# Editing a minibinder against a Streptomyces HicB family antitoxin

Target, a toxin-antitoxin system HicB family antitoxin from Streptomyces: MDLTPYLDSLRRELATAARAGGEDAEACAGRLLAALEPATRLTLLRLLSDAAGEISRDLAPGTVEVFLHGTEPRFAVTRPDARDLPPAPPRDADPHPVARVSLRLPEPLKTRAEQAAARQGSSLNAWLVRLARTHLERPAPAPALIRSTAQGEP

Starting minibinder: GPLFPSDNIPVDFVLGLDELLRDLIEQARRAPVEVLGRRYTREELEALYADFRRAVTGEGLRRMRESHPLVEAAGRDVELVHRLAYEARQ

Predicted structure:
Amino acid sequence: MDLTPYLDSLRRELATAARAGGEDAEACAGRLLAALEPATRLTLLRLLSDAAGEISRDLAPGTVEVFLHGTEPRFAVTRPDARDLPPAPPRDADPHPVARVSLRLPEPLKTRAEQAAARQGSSLNAWLVRLARTHLERPAPAPALIRSTAQGEP
Amino acid sequence: GPLFPSDNIPVDFVLGLDELLRDLIEQARRAPVEVLGRRYTREELEALYADFRRAVTGEGLRRMRESHPLVEAAGRDVELVHRLAYEARQ
């Protein structure tokens, strides 16, 4: 997917909006847009990633993922197939009973978790179960990965 | 899951790295921060972010990973970059 036409469209719209301010305003708008090009590309990539996540939720177990090749986004599509659906529960599996839990999440957290699960080709439930298992199997609390070195003390 | 080893970089990694670097720069306004056992000043993080922004517009992110240990470490696992970004906002 070539992002250049979209960037050019924004450039033209900004130039049109700035035209009422004369040549100085148009030149200023041109410099601002050029300085914003990295941010504009990242915004477009976020839009594409969020859209892919929304589509992936509808395709499950199929997925849509977004990759950068050079500077251009590309899509990797895994189509749903009836044979790729979970089979009836296998019978050599551990017969542990399944408990039901009602979970309330803040909406922003739920959205981010759904997107993360979709990116890994899993349901929110499966993604949460995996996270819980991973956390409970840790032998000790993980140290913080980031620490401030503010005046608290070395 | 693992990141792809080819020239195809997951956009989630790119977006997570952008968020992480912006949040680390904000945190480093007051004092250097330690990330994965290494200390970074605000100036070092701003230089890293400038390189990242150039890579988004023209140069491949793969070459940036080779030059910056933080980016190389974060590139091993998309979940690591998201965890780092979450901690940076705390």
């Amino acid at each position: 997917m070539d992002l250049t036409p979209y960037l050019d469209s924004l450039r033209r719209e900004l130039a049109t909006a700035a035209r009422a301010g004369g040549e100085d305003a148009e030149a200023c708008a041109g410099r601002l847009l050029a300085a914003l090009e990295p941010a504009t590309r990242l915004t477009l990539l976020r839009l594409l990633s969020d859209a892919a996540g929304e589509i992936s939720r509808d395709l499950a177990p199929g997925t849509v993922e977004v990759f950068l090749h050079g500077t251009e986004p590309r899509f990797a599509v895994t189509r749903p197939d009836a044979r790729d659906l979970p089979p009836a529960p296998p019978r050599d599996a551990d017969p542990h009973p399944v408990a039901r839990v009602s979970l309330r999440l803040p909406e922003p957290l739920k959205t981010r978790a759904e997107q993360a699960a979709a990116r890994q080709g899993s349901s929110l439930n499966a993604w949460l179960v995996r996270l819980a298992r991973t956390h409970l199997e840790r032998p000790a609390p993980a140290p913080a990965l980031i620490r401030s070195t503010a005046q608290g003390e070395p | 899951g693992p990141l792809f080893p080819s020239d195809n970089i997951p956009v989630d990694f790119v977006l997570g790295l952008d968020e992480l670097l912006r949040d680390l720069i904000e945190q480093a306004r007051r004092a250097p921060v330690e990330v994965l056992g290494r200390r970074y000043t605000r100036e070092e993080l701003e230089a890293l972010y400038a390189d990242f922004r150039r890579a988004v517009t023209g140069e491949g992110l793969r070459r940036m990973r080779e030059s910056h240990p933080l980016v190389e470490a974060a590139g091993r696992d998309v979940e690591l970059v998201h965890r780092l970004a979450y901690e940076a906002r705390q």

All structures and binding outcomes here are computational predictions, not assay results.

## Round 1: A31K+T57S

Problem: Is the predicted effect of A31K+T57S on affinity positive, negative or null?

Solution: Essentially null, so the starting design remains the current lead. Binder loop residue Ala31 touches target Ala150, whereas lysine finds no stable partner. In binder helix 2, Thr57 rests against target Glu37 and Pro38, which the smaller serine only grazes. These losses apparently cost little.

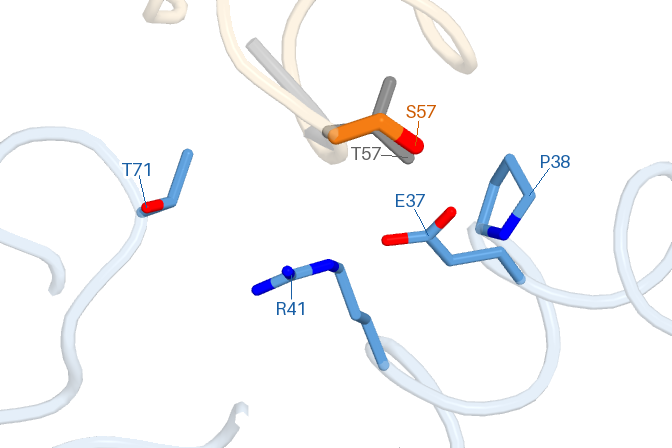
T57S near target Glu37, Pro38, Arg41 and Thr71, with the old side chain gray, the new one orange and target residues blue. Dashes in these pictures mark polar contacts in a single prediction; a bond that most other predictions lack is treated as absent in the text.

## Round 2: Q27F+R30D+T57V

Problem: How is Q27F+R30D+T57V predicted to affect affinity?

Solution: Affinity increases in the model, and all three edits carry forward. Binder Val57 keeps threonine's contacts with target Glu37 and Pro38, replacing a hydroxyl with a methyl that plausibly suits the proline ring. Phe27 in binder helix 1 gives up glutamine's faint contacts, and loop position 30 makes no lasting contact before or after.

The binder also repositions, losing hydrogen bonds to target Thr149, while its Glu19 forms a salt bridge with target Arg46 and its Glu59 reaches target Gly70. No single edit can claim the gain.

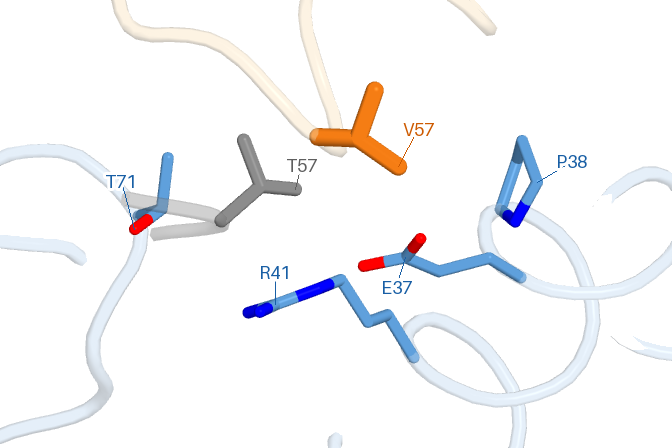
T57V beside target Glu37, Pro38, Arg41 and Thr71.

## Round 3: P10A+D12E

Problem: Relative to the current lead, would P10A+D12E be expected to raise or lower binding?

Solution: Lower it sharply, most likely, and no reliable complex emerges. In the lead, binder Pro10 brushes target Val66 and Phe67 just before helix 1, where Asp12 hydrogen-bonds to target Ser49. Alanine may loosen the backbone, or the longer glutamate may misplace its carboxylate.

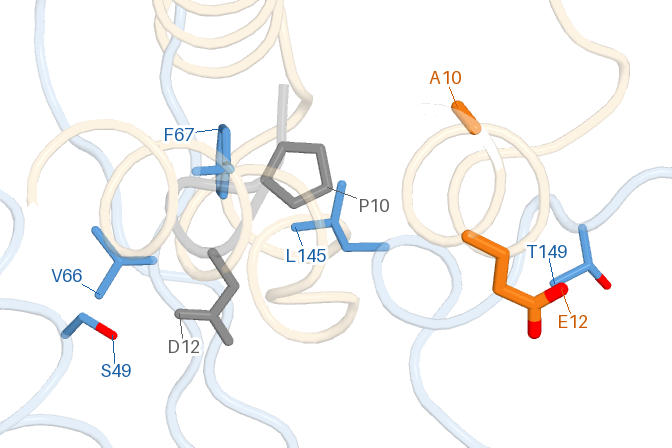
P10A+D12E overlaid on the earlier pose, with target Ser49, Val66 and Phe67.

## Round 4: P5V

Problem: What is the expected binding outcome of P5V?

Solution: Probably unchanged binding, and the lead stands. Although the binder moves, neither proline nor valine holds onto the target from this spot in its N-terminal loop.

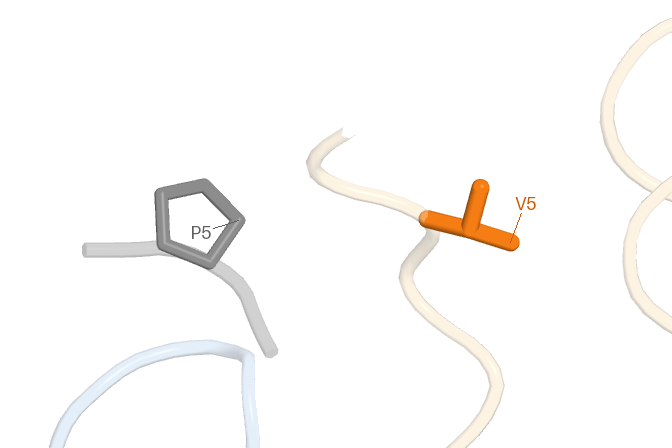
P5V, with no target residue close enough to draw.

## Round 5: P5A+I9Y

Problem: How does P5A+I9Y compare with the current lead in predicted affinity?

Solution: It falls far short, with no dependable binding arrangement. In the lead, binder Pro5 has no stable partner, while loop residue Ile9 forms a backbone hydrogen bond with target strand residue Leu68. Since position 5 tolerates valine, I9Y is the likelier cause: the bulky ring may disturb that pairing.

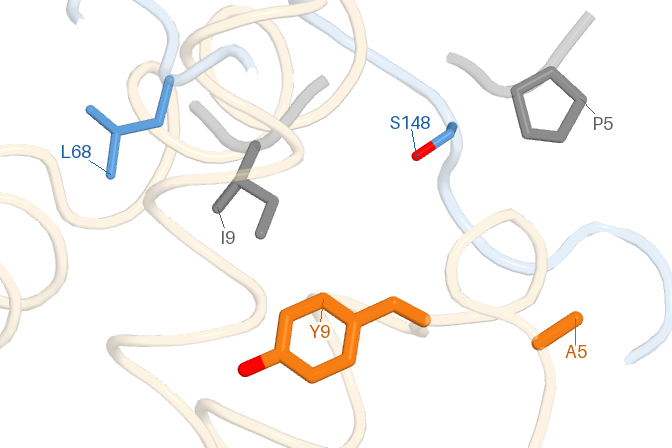
P5A+I9Y overlaid on the earlier pose, with target Leu68 and Ser148.

## Round 6: N8V+E26A+F27R

Problem: What binding outcome should we expect from N8V+E26A+F27R?

Solution: Likely comparable to the lead, which stays. At binder loop position 8, valine touches target Phe67 and His69 but cannot make asparagine's hydrogen bond to His69. In binder helix 1, position 26 stays off the target, while Arg27 newly reaches target Ile146. The binder regains contacts with the target's C-terminal tail but loses the salt bridge to target Arg46, perhaps an even trade.

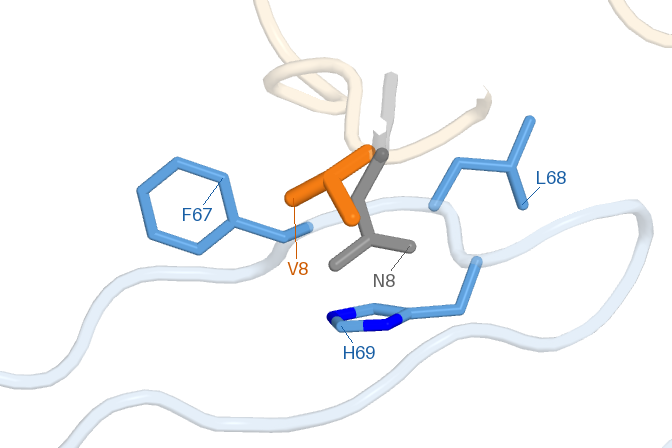
N8V beside target Phe67, Leu68 and His69.

## Round 7: N8W

Problem: Is the modelled effect of N8W on affinity positive, negative or null?

Solution: Positive, and N8W joins the lead. Binder Asn8 touches target Phe67 and hydrogen-bonds to target His69. Tryptophan gives up that bond but lies against both residues and extends to target Arg74. Its broad ring suits aromatic and arginine side chains, so wider coverage of these strands probably explains the gain.

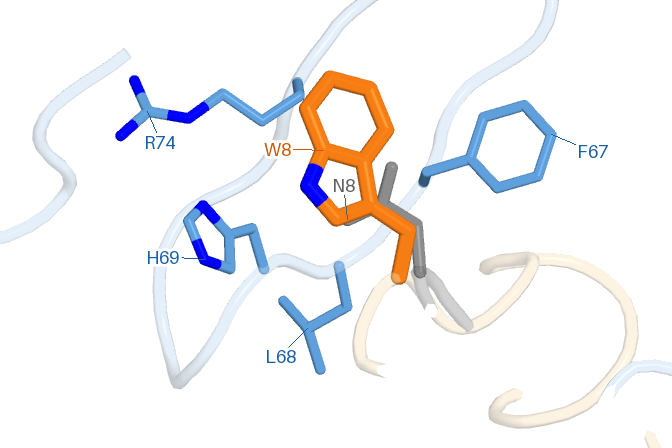
N8W beside target Phe67, Leu68, His69 and Arg74.

## Round 8: W8N+V57T

Problem: What does W8N+V57T do to predicted affinity?

Solution: Affinity decreases in the model, so both reversions are dropped. Binder Asn8 recovers its hydrogen bond to target His69 but loses Arg74. Binder Thr57 leaves valine's site on target Glu37, Pro38 and Arg41 for Gly70 and Thr71, and binder Leu15 and Asp18 slip off target Leu42. The loss fits round 7, although threonine's share is unknown.

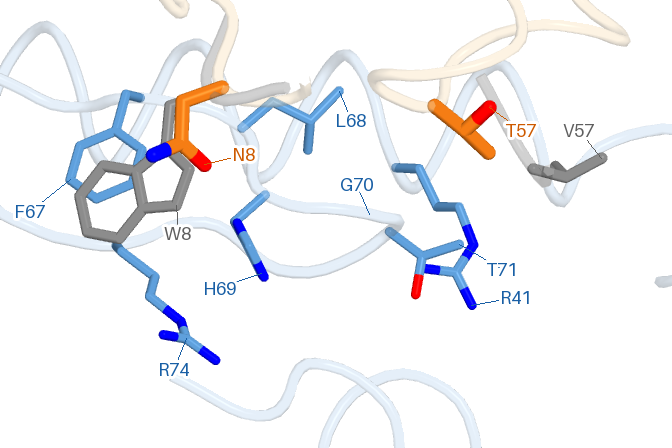
W8N+V57T with target Arg41, Phe67, His69, Gly70, Thr71 and Arg74.

## Round 9: R53F+R65P

Problem: Would R53F+R65P be expected to raise or lower binding?

Solution: Lower it greatly, most likely. In binder helix 2, Phe53 keeps arginine's contact with target Pro38 and adds Leu42, which binder Leu15 loses as the binder shifts. Binder position 65 has no steady partner either way, but it lies in helix 3. Proline lacks the amide hydrogen a helix needs, so it may distort the fold.

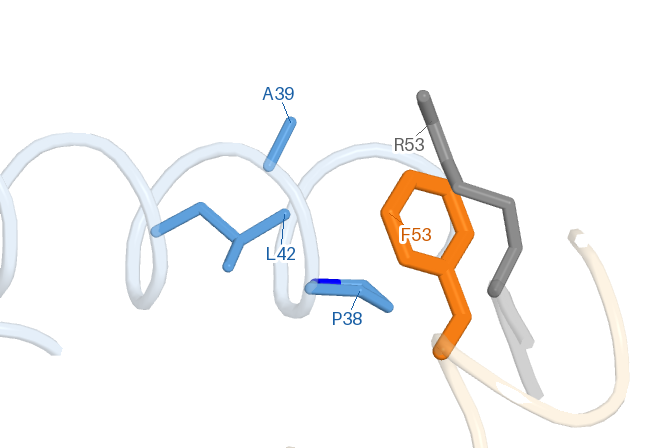
R53F beside target Pro38, Ala39 and Leu42.

## Round 10: W8V+F27R+Y86E

Problem: What is the expected binding outcome of W8V+F27R+Y86E?

Solution: Probably diminished binding, so the lead holds. Binder Val8 keeps target Phe67 and His69 but cannot reach Arg74. Binder Arg27 again meets target Ile146, and tail contacts return while the salt bridge to target Arg46 disappears. Position 86, in binder helix 5, engages the target as neither tyrosine nor glutamate. Losing the ring at 8 and the salt bridge may both contribute.

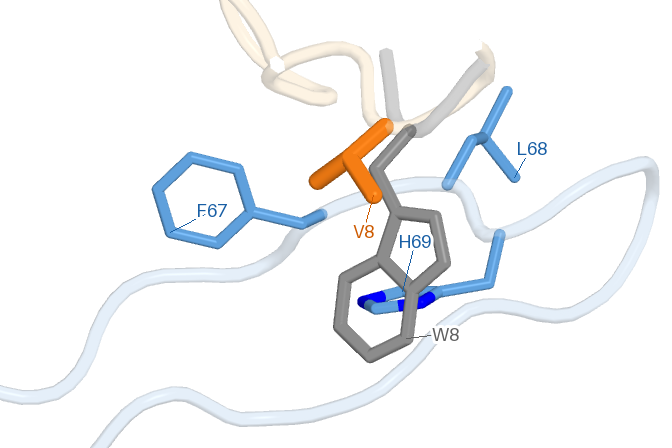
W8V beside target Phe67, Leu68 and His69.

## Round 11: W8V+D12N+R53H

Problem: How does W8V+D12N+R53H compare with the current lead in predicted affinity?

Solution: It matches the lead closely and is not adopted. Binder Val8 again loses target Arg74. Binder Asn12 preserves the hydrogen bond to target Ser49, suggesting that no charge is needed there, and binder His53 still touches target Pro38. The contacts do not explain why losing tryptophan costs so little here.

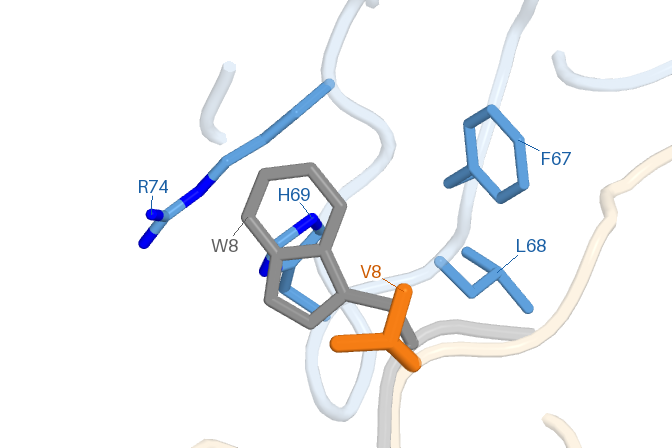
W8V with target Phe67, Leu68, His69 and Arg74.

## Round 12: D23Y

Problem: What binding outcome should we expect from D23Y?

Solution: Likely impaired, so aspartate stays. Neither residue makes lasting target contact from this position in binder helix 1. The effect seems indirect: the binder moves, bringing its Leu24 and Phe27 onto target Ile146 while its Glu19 parts from target Arg46.

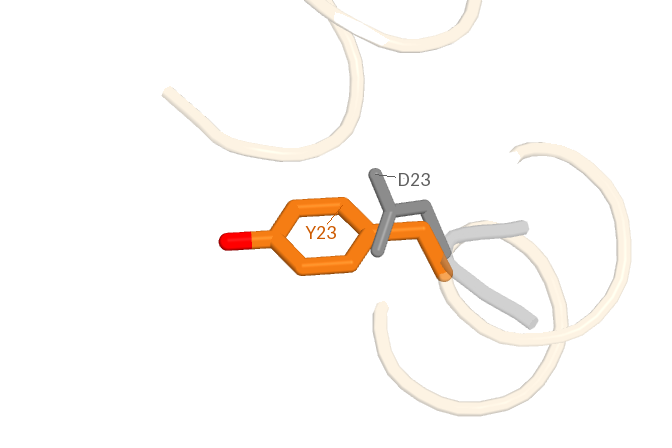
D23Y, with no target residue close enough to draw.

## Round 13: F4Y+R63E

Problem: Is the predicted effect of F4Y+R63E on affinity positive, negative or null?

Solution: Positive, and both edits enter the lead. Binder loop residue Phe4 has no stable partner, whereas tyrosine settles against target Phe67, adding an aromatic contact. Position 63 in binder helix 3 stays off the interface, though reversing its charge could suit this arginine-rich target. The two contributions cannot be separated.

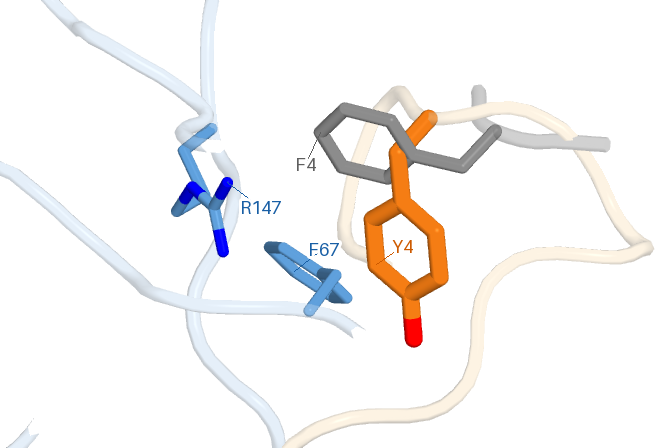
F4Y with target Phe67 and Arg147.

## Round 14: D7G+P10L

Problem: How is D7G+P10L predicted to affect affinity?

Solution: Affinity decreases steeply in the model, leaving no trustworthy placement. In the lead, binder Asp7 hydrogen-bonds to target His69, and binder Pro10 rests on target Phe67. Adding glycine and removing proline both increase flexibility, which may unsettle the loop that pairs with the target's strand.

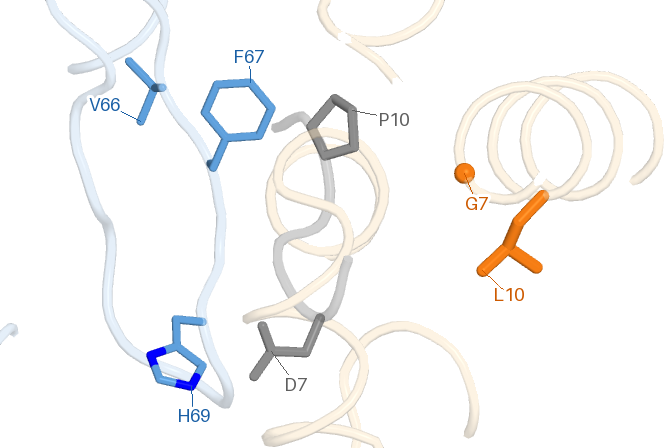
D7G+P10L overlaid on the earlier pose, with target Val66, Phe67 and His69.

## Round 15: R53Y+E59D

Problem: Would R53Y+E59D be expected to raise or lower binding?

Solution: Neither; binding likely stays about the same, and so does the lead. Binder Tyr53 keeps target Pro38 and adds Leu42, while loop residue Asp59 touches target Gly70 as glutamate does. Binder Asp18 gains a salt bridge to target Arg46, but binder Val57 loses target Arg41. Tolerance of a ring at 53 points toward R65P as the trouble in round 9.

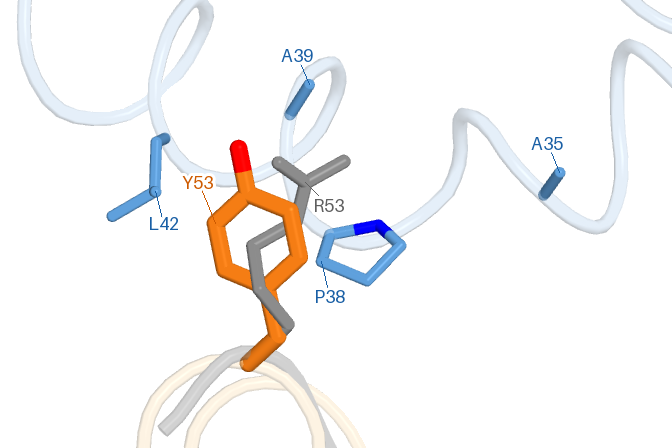
R53Y beside target Ala35, Pro38, Ala39 and Leu42.

## Round 16: E59A

Problem: What is the expected binding outcome of E59A?

Solution: Probably unchanged binding, and the edit is left out. Binder Ala59 still touches target Gly70, with minor contact changes elsewhere, so that contact appears to need neither length nor charge.

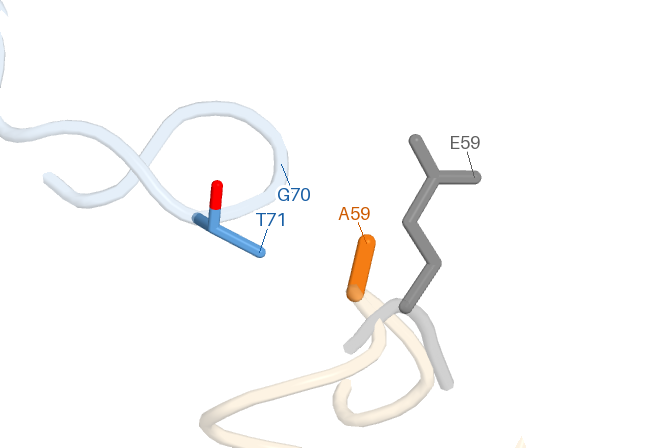
E59A beside target Gly70 and Thr71.

## What the target wants

The best design comes from round 13 and carries F4Y+N8W+Q27F+R30D+T57V+R63E. It has a confidently modelled interface and is predicted to bind far better than the start.

Final sequence: GPLYPSDWIPVDFVLGLDELLRDLIEFARDAPVEVLGRRYTREELEALYADFRRAVVGEGLREMRESHPLVEAAGRDVELVHRLAYEARQ

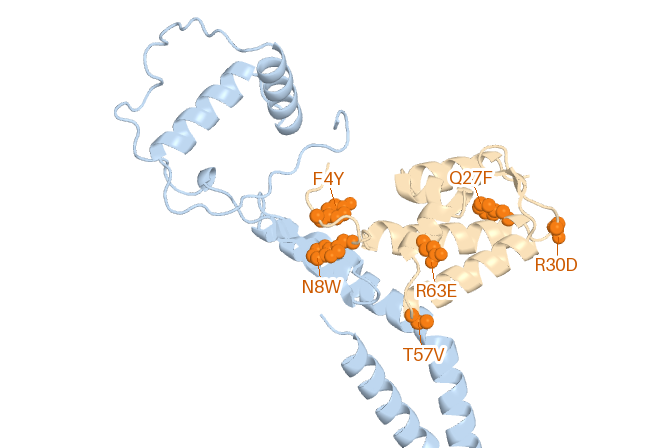
The final complex, with the target pale blue, the binder pale orange and side chains that differ from the start as orange spheres.

The predictions favor a well-ordered binder segment along the target's strand, with backbone hydrogen bonds from Ile9 to target Leu68 and from Val11 to target Val66. Around it, binder Tyr4 and Pro10 meet target Phe67, and Asp7 bonds to target His69. Tryptophan is favored at binder position 8, spanning target Phe67, His69 and Arg74, though one valine combination does about as well.

Against the target's helix, they favor nonpolar side chains: binder Val11, Leu15, Phe52, Val56 and Val57 together cover target Pro38, Arg41, Leu42 and Leu45. A short hydrogen-bonding residue at binder position 12 suits target Ser49, and binder Glu19 pairs with target Arg46. Binder positions 5, 53 and 59 appear tolerant.

The predictions argue against replacing binder Pro10, enlarging Ile9 or putting proline into helix 3, though each warning comes from paired edits. They also disfavor tyrosine at binder position 23, and show no benefit from regaining the target's tail at the cost of the salt bridge to its Arg46.